User: The target is a STAS domain-containing protein from Mycobacteriaceae.

Target sequence: MTFRRPRTRRRHRDRARFVCRVEHSTTIVAVRGDIDGSNAYDLLQEARGRTVIRHAPLILDLTAVTFLGADGLRTLLAISRRHASTAPPWIVVPGRAASRLLQIGDTARQIPTAESVHEALTILFWDDLVNG

Starting nanobody sequence: QVQLVESGGGLVQAGGSLRLSCAASGRTDSIDSSGWFRQAPGKEREFVAVVRTDDGKTDYAHSVKGRFTISRDNAKNTVYLQMNSLKPEDTAVYYCAVRLKRQGNYLPVYWGQGTQVTVSS

Folding the sequences together gives this model.
């Protein structure tokens, strides 16, 4: 049995908060606050848990993220590079803070993005229809 | 990088027909699929129909299957939605969308501005 993580209330939560919900069979993980070296591992584990272990499509909602540091960016790139074609799709909704860093640091456009959660849900649904 | 212009919306009586058009311009040679979505007041945008550019394969929402037909004219870079046997519940803003083919994991989607369809009883 894979361990499902509810919202945590430890030291890493002081810098960021992770809130999970499900819409249309897609898991939405909303992140609020700052992502840096102290909590980037938690972000990776959340994404892996949803896409690899639970085999569910994932939306990573970063619209309430106020700071995304280099470790956060490296984590997003690592998720993308490790994303097997057999894993369920994922998409990031970056918001202002993450958008600027992605423009500079993801020049190869390896990280899938959408402008809103609604658009992300639509894209994931569309991808399932066409490629599924 | 892709601009979409919808047309053909309007007011029609139940049982009637409308044909929506969506003309694409810009970088259109990389479109890998085109679709129609709709949004009724107070509801989420929902899928209506999709057509794949490479083989013409289509798919439809259950609620419109048998009544709506999506098609594409590759020469004109235009996608159509033929809507027959219209019902009041088909009333919505209809959005055209295209998805670009790309290498890697990013699939850009472009949306039109929407065209209103109103079906009166």
């Amino acid at each position: 049995m894979t361990f499902r993580r509810p919202r945590t209330r430890r030291r890493h939560r002081d810098r960021a908060r992770f809130v999970c919900r499900v819409e249309h069979s897609t898991t939405i993980v909303a992140v609020r606050g700052d992502i840096d070296g102290s909590n980037a591992y938690d972000l990776l584990q959340e994404a892996r848990g949803r896409t690899v272990i639970r085999h569910a499509p994932l939306i990573l909602d970063l619209t309430a993220v106020t700071f995304l540091g280099a470790d956060g960016l490296r984590t997003l790139l690592a998720i993308s590079r490790r994303h097997a074609s057999t894993a369920p799709p994922w998409i990031v909704v970056p918001g202002r803070a993450a958008s600027r860093l992605l423009q500079i640091g993801d020049t190869a456009r390896q990280i899938p993005t959408a402008e809103s959660v609604h658009e992300a849900l639509t894209i994931l649904f569309w991808d399932d229809l066409v490629n599924g | 990088q892709v601009q979409l212009v919808e047309s053909g919306g309007g007011l029609v009586q139940a049982g009637g027909s409308l044909r929506l058009s969506c003309a694409a311009s810009g970088r259109t040679d990389s479109i890998d699929s085109s679709g129609w979505f709709r949004q009724a007041p107070g509801k989420e945008r929902e899928f209506v129909a999709v057509v794949r550019t490479d083989d013409g394969k289509t798919d439809y929402a259950h609620s419109v299957k048998g009544r709506f037909t999506i098609s594409r004219d590759n020469a004109k870079n235009t996608v159509y939605l033929q809507m027959n046997s219209l019902k009041p519940e088909d009333t919505a803003v209809y959005y055209c969308a295209v998805r670009l083919k790309r290498q890697g994991n990013y699939l850009p989607v472009y949306w039109g501005q929407g065209t209103q369809v109103t079906v009166s009883s």

Expert: All structures and outcomes here come from a prediction model, so real binding may differ.

User: Numbering each chain sequentially, what does R99K in the binder's CDR3 do?

Expert: It ranks better and is kept. Arginine forms a salt bridge with target D127 and lies against target W126 and V130. Lysine preserves the bridge and the W126 contact, but rests against D127 instead of V130, which binder S33 now reaches. The slimmer positive side chain may fit this pose more easily.

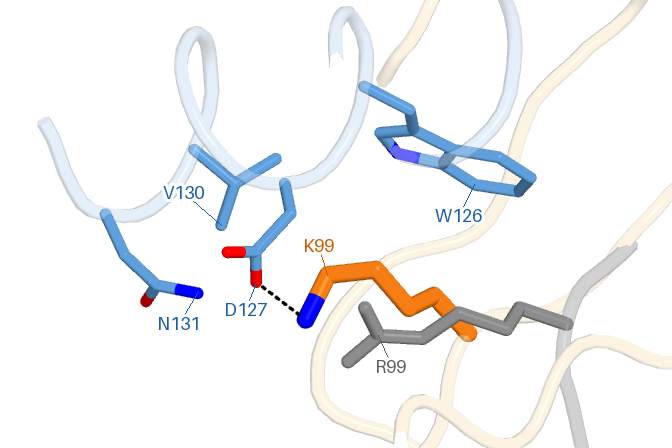
R99K near target W126, D127 and V130, with the old side chain gray, the new one orange and target residues blue. Only one of the repeated predictions is pictured each time, with dashes for its possible hydrogen bonds; the text counts only contacts that most of the models share.

User: What about G35D in CDR1?

Expert: The modelled interaction gets much weaker, so glycine stays. It only grazes target W126, yet with aspartate the binder has no reliable predicted placement. There is probably little room for a charged side chain beside that large ring.

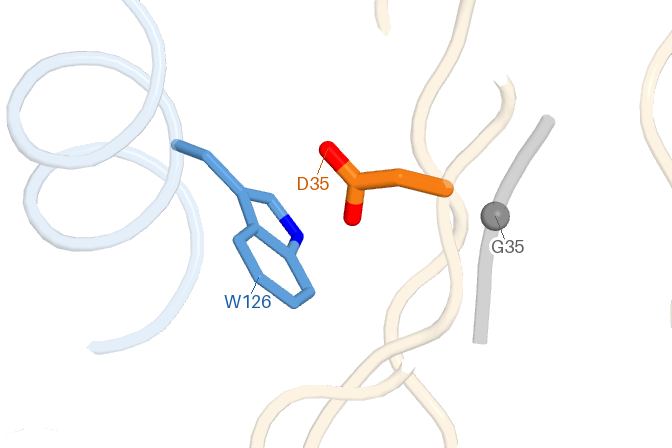
G35D beside target W126.

User: And S33W and S34R in CDR1, together with Y106P in CDR3?

Expert: The combination ranks worse and is dropped. Tryptophan at 33 still touches target W126 and V130 but loses serine's hydrogen bond to W126, while position 34 remains marginal. Proline gives up tyrosine's contact with target P112, and binder R52 lets go of target V130. No single change can be blamed.

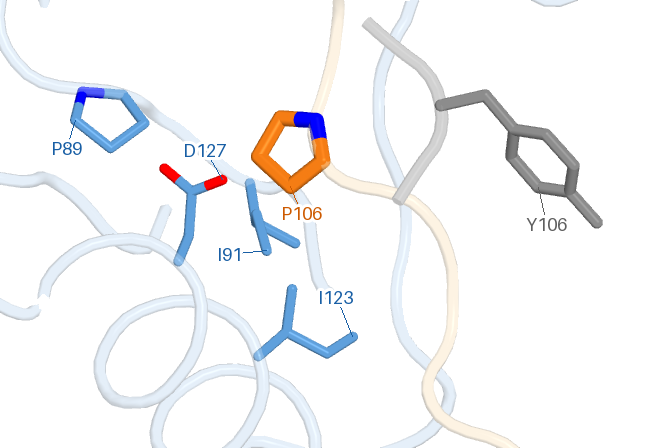
Y106P with target P89, I91, I123 and D127, the old binder overlaid on the new pose.

User: How does L107S in CDR3 fare?

Expert: It underperforms in silico, and leucine stays. Leucine nestles against target P89, I123 and D127, whereas serine makes no lasting contact. This partly hydrophobic patch seems to need more than a small polar group.

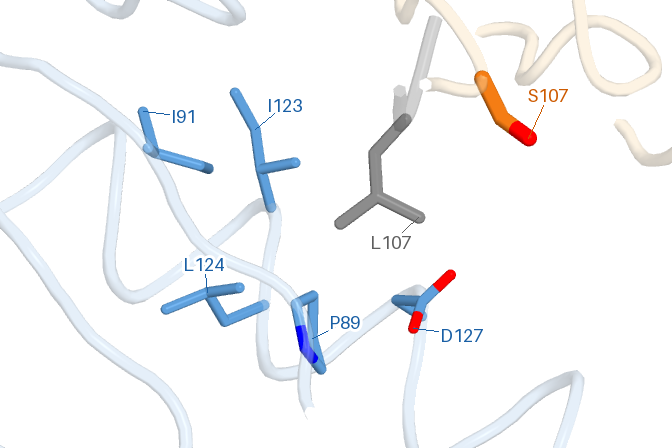
L107S with target P89, I123 and D127.

User: What happens with Y106R, next door?

Expert: The modelled interaction gets stronger, making this the best design so far. Tyrosine lies against target P112. Arginine lies against target R109 instead, and binder N105 takes over the P112 contact. Since both arginines are positive, a better arrangement of the loop is a likelier explanation than attraction between them.

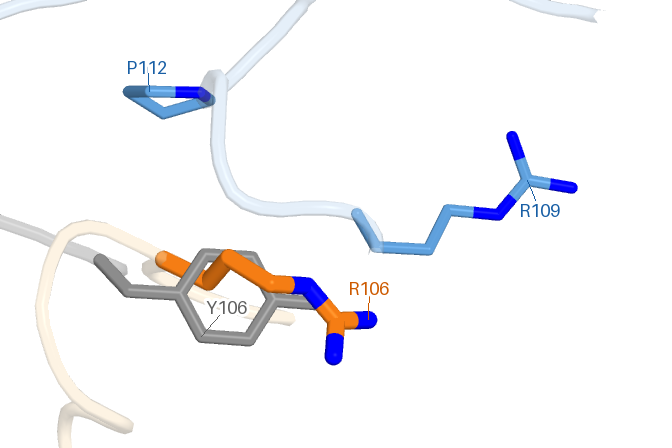
Y106R with target R109 and P112.

User: What does V109I, further along the binder's CDR3, do?

Expert: This step ranks worse and is not kept. Isoleucine retains valine's contacts with target I123 and W126 and adds T122, but the pose shifts. Binder R52 and N105 gain hydrogen bonds, while binder S33, F37 and E44 lose contact with target V130, T122 and H118, respectively. Those exchanges alone do not explain the decline.

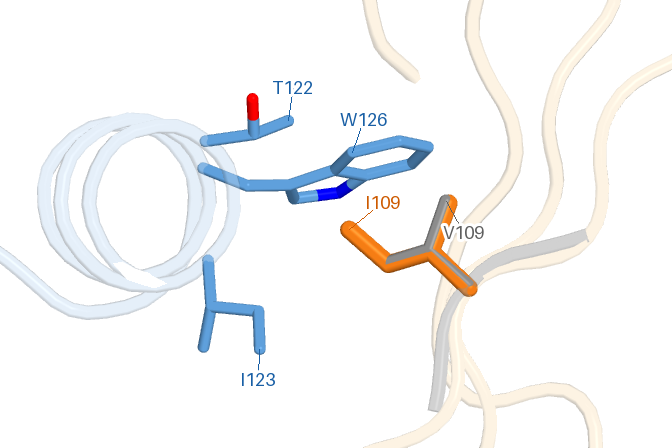
V109I with target T122, I123 and W126, the old binder overlaid on the new pose.

User: And if V109I comes with L107I?

Expert: The pair outperforms the best design so far in silico, and both changes carry forward. The pose again shifts, with similar gains and losses, and binder R102 now hydrogen-bonds to the backbone of target R109. Binder I107 keeps only target I123 among leucine's partners. L107I is the sole difference from the previous step, so it helps when binder I109 is present, perhaps because its branching suits the shifted pose.

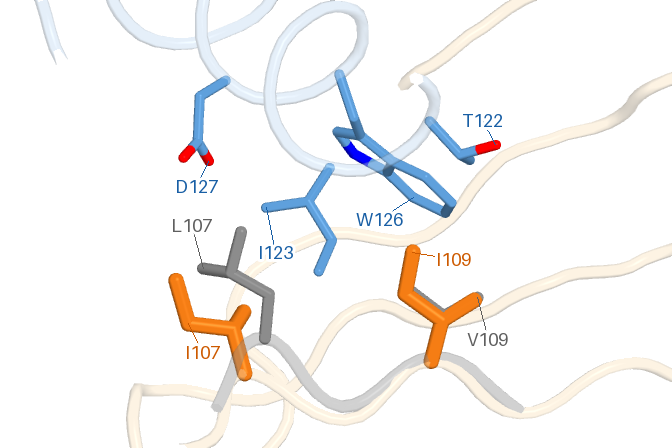
L107I and V109I with target T122, I123, W126 and D127, the old binder overlaid on the new pose.

User: What about Q103E in CDR3?

Expert: The ranking is about the same, so glutamine stays. Neither side chain holds a contact with the target, which probably explains why the added charge matters little.

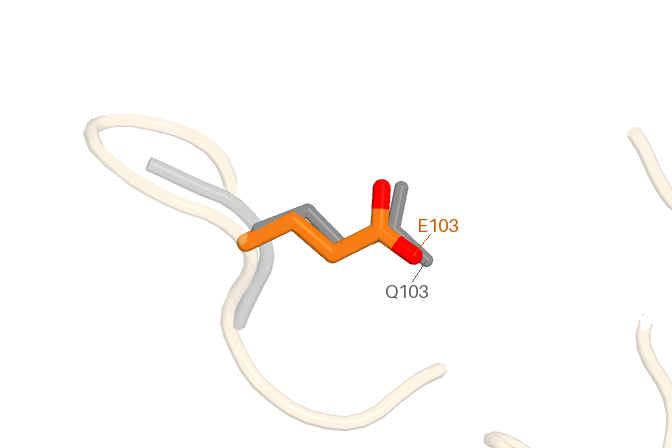
Q103E, with no target residue close enough to draw.

User: How do K57R in CDR2 and K99R and L100Y in CDR3 do together?

Expert: They rank far worse and are discarded. Position 57 still only brushes target V130, position 99 keeps its contact with target W126 and salt bridge to D127, and position 100 has no steady partner either way. The contacts do not account for the drop.

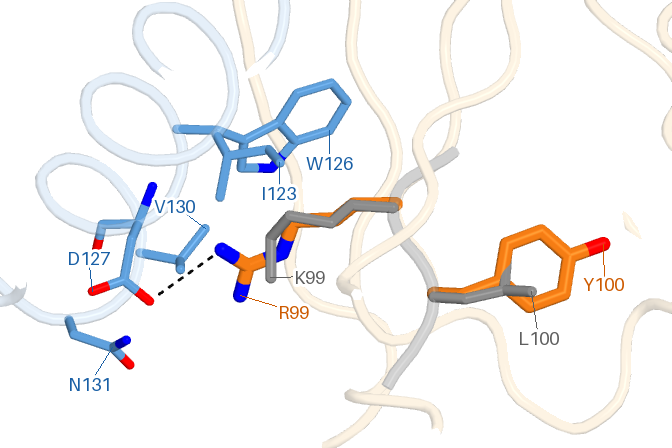
K99R and L100Y with target I123, W126, D127 and V130.

User: What does R102G in the binder's CDR3 do?

Expert: It makes the modelled interaction much weaker, so arginine stays. Arginine hydrogen-bonds to the backbone of target R109 and Q110 and rests on P112. Glycine does none of this, and binder N105 and R106 also lose their packing against target T113. The long side chain appears to fasten CDR3 to this target loop.

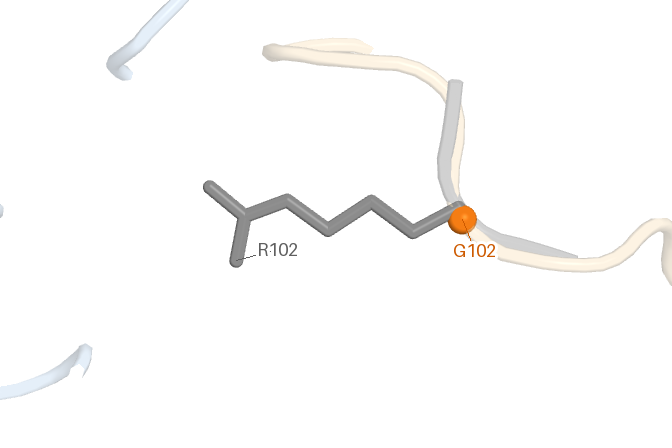
R102G, the old binder overlaid on the new pose, with no target residue close enough to draw.

User: And K99D, R102W and I109Y, all in CDR3?

Expert: This set underperforms badly in silico and is dropped. No dependable pose emerges, so the new contacts are unknown. Plausibly, aspartate repels target D127, tryptophan cannot reproduce arginine's bonds to the target backbone, and tyrosine crowds the helix at target T122, I123 and W126. Their effects cannot be separated.

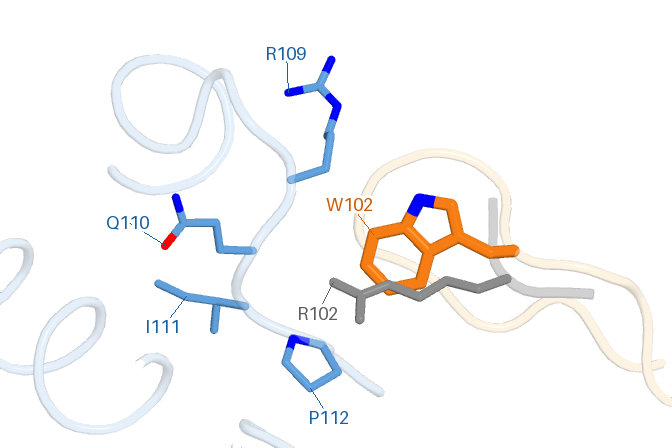
R102W with target R109, Q110, I111 and P112, the variant overlaid on the earlier design's pose.

User: What about K99R alone?

Expert: It ranks about level with the best design so far, and lysine stays. Both residues lie against target W126 and form the salt bridge to D127. Lysine's earlier advantage therefore seems to depend on the surrounding design.

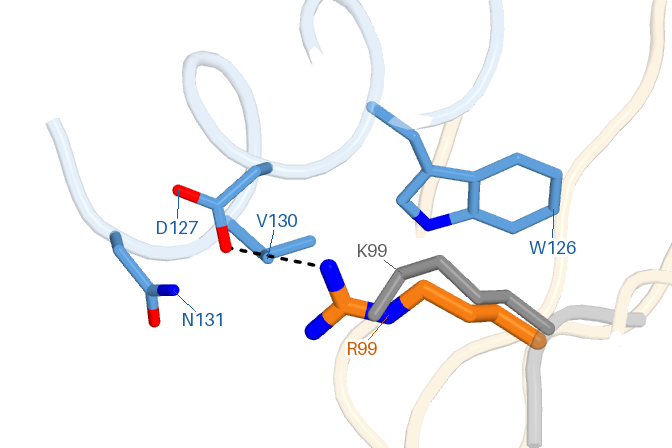
K99R with target W126, D127, V130 and N131.

User: And K99T?

Expert: The design ranks far worse, so lysine is retained. Threonine still touches target W126 but, being short and neutral, cannot form the salt bridge to D127. With lysine and arginine both tolerated, this points to a need for a long, positive side chain.

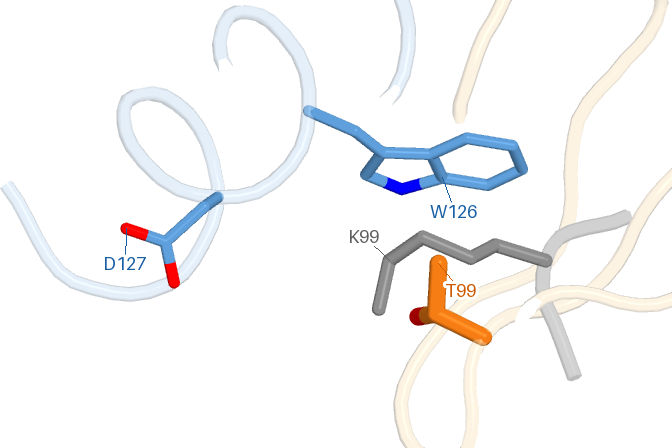
K99T with target W126 and D127.

User: What happens with T53W and K57R in CDR2, plus P108S in CDR3?

Expert: The modelled interaction gets stronger, and all three carry forward. Where lysine only skims target V130, arginine lies against it and hydrogen-bonds to its backbone. Binder W53 has no steady contact, and S108 barely reaches target E119. The new bond at the end of the target helix is a plausible contributor, though this step does not isolate it.

Since K57R is tolerated here and K99R alone is neutral, L100Y becomes the main suspect in their earlier combination.

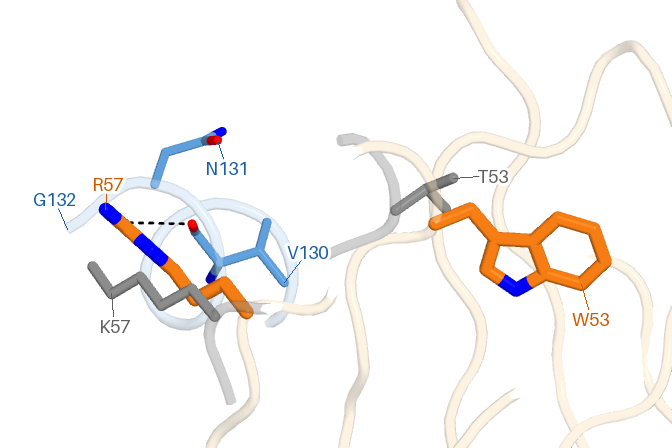
K57R and T53W with target V130, N131 and G132.

User: How does N105F in CDR3 fare?

Expert: It underperforms by a wide margin in silico, so asparagine stays. Asparagine hydrogen-bonds to target D106, R109 and the backbone of I111. Phenylalanine keeps the packing against target R109 and T113 and a backbone bond to T113, but its ring cannot supply those side-chain bonds. Binder R102 also loses its bonds to the target backbone. This site seems to need polar pairing more than bulk.

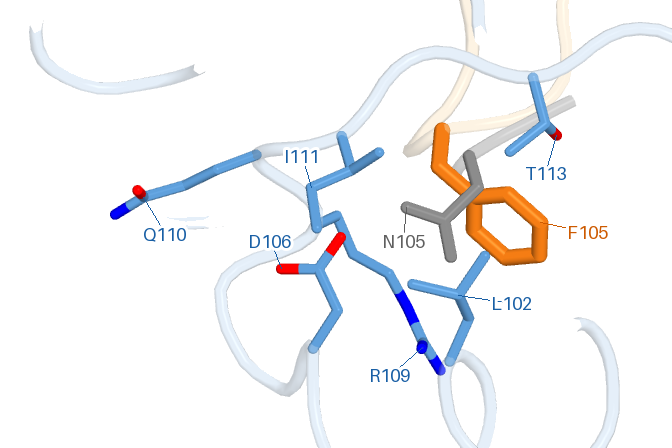
N105F with target D106, R109, I111 and T113.

User: What about D54G in CDR2?

Expert: The modelled interaction is essentially unchanged, and aspartate stays. Neither residue steadily engages the target. A close approach between the negative charges of binder D32 and target D127 disappears, without evident benefit.

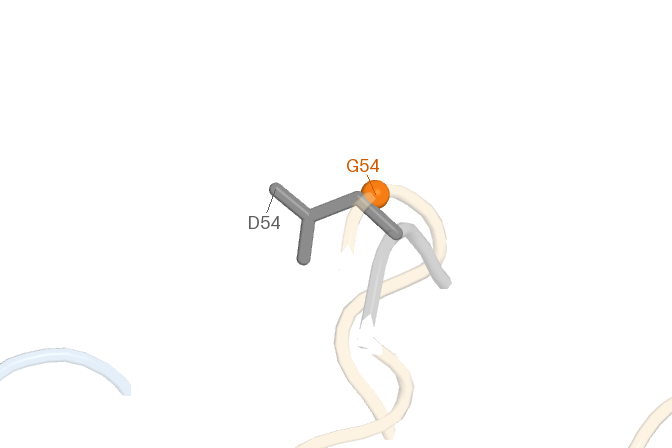
D54G, with no target residue close enough to draw.

User: And R52K with D59L, also in CDR2?

Expert: Together they rank far worse and are dropped. Binder R52 hydrogen-bonds to target N131 and the backbone of V130, whereas lysine merely touches V130. Leucine at 59 keeps the contact with target L129 and adds F125, and the binder adopts a different pose. The lost bonds may outweigh the added hydrophobic contact, but neither change is tested alone.

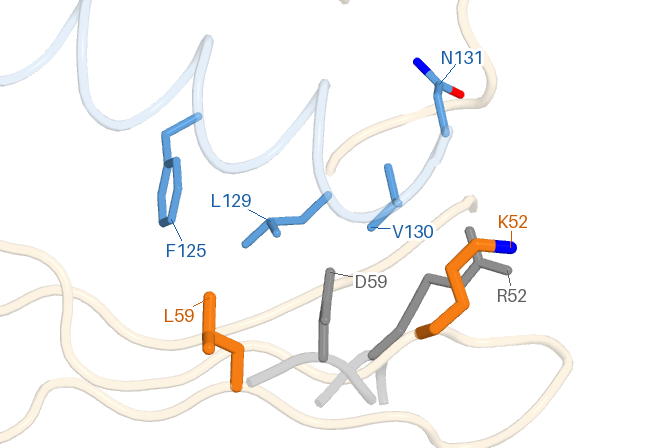
R52K and D59L with target F125, L129, V130 and N131.

User: What do N105D and I107H in CDR3 do?

Expert: The modelled interaction gets far weaker, and neither is kept. Aspartate loses asparagine's hydrogen-bond network and only skims the target loop. Histidine touches target I91 and I123 but lacks isoleucine's backbone bond to T113. Aspartate's side chain cannot donate hydrogen bonds and may repel target D106, though either change could be responsible.

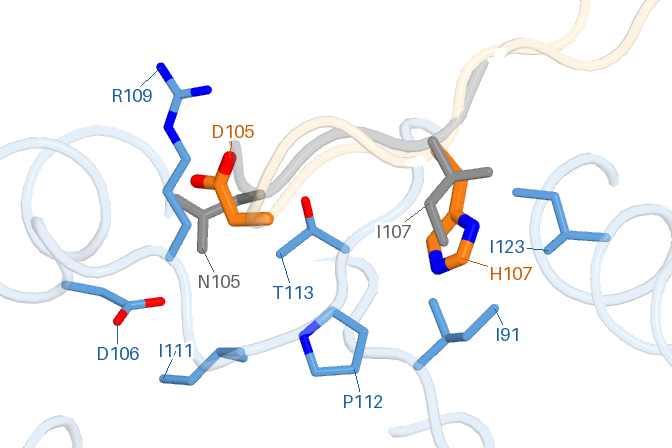
N105D and I107H with target I91, D106, R109, T113 and I123.

User: Which design is best overall?

Expert: The one carrying T53W, K57R, R99K, Y106R, L107I, P108S and V109I. It ranks far better than the start and has a confidently predicted interface.

Its sequence: QVQLVESGGGLVQAGGSLRLSCAASGRTDSIDSSGWFRQAPGKEREFVAVVRWDDGRTDYAHSVKGRFTISRDNAKNTVYLQMNSLKPEDTAVYYCAVKLKRQGNRISIYWGQGTQVTVSS

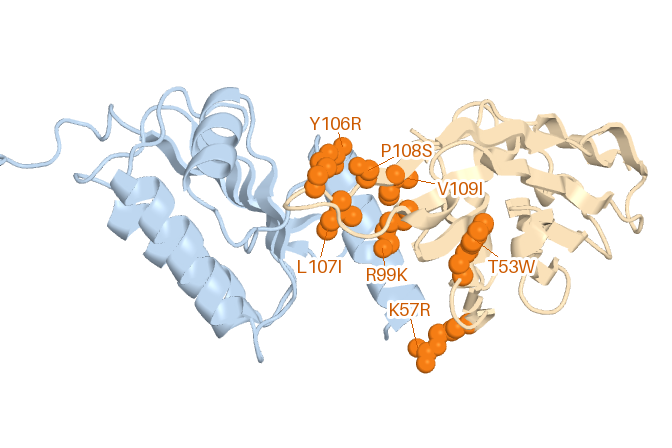
The whole final complex, with the target pale blue, the binder pale orange and side chains that differ from the start as orange spheres.

User: So what does this target want from a binder?

Expert: The predictions favor a hold on two regions. The first is the helix around target W126, whose ring is surrounded by binder S33, F37, V50, A97, K99 and I109, while binder F47 covers target F125 and L129. Here they favor lysine or arginine at binder 99 to pair with target D127, and aliphatic side chains at binder 107 and 109, with isoleucine at 109 favored only alongside isoleucine at 107. Binder R52 and R57 hydrogen-bond to the helix's end, though support for them comes from combined changes.

The second is the target loop from D106 to E115. The predictions favor binder R102 and N105, which donate hydrogen bonds to its backbone, and binder R106, which in the final model forms salt bridges with target E115 and E119.

They disfavor aspartate in place of binder G35, a short neutral residue at 99, loss of the side chain at 102, an aromatic ring in place of N105's amide, and a small polar residue at 107. Tyrosine at binder 100 is suspect, while the changes tried at 54 and 103 make little predicted difference.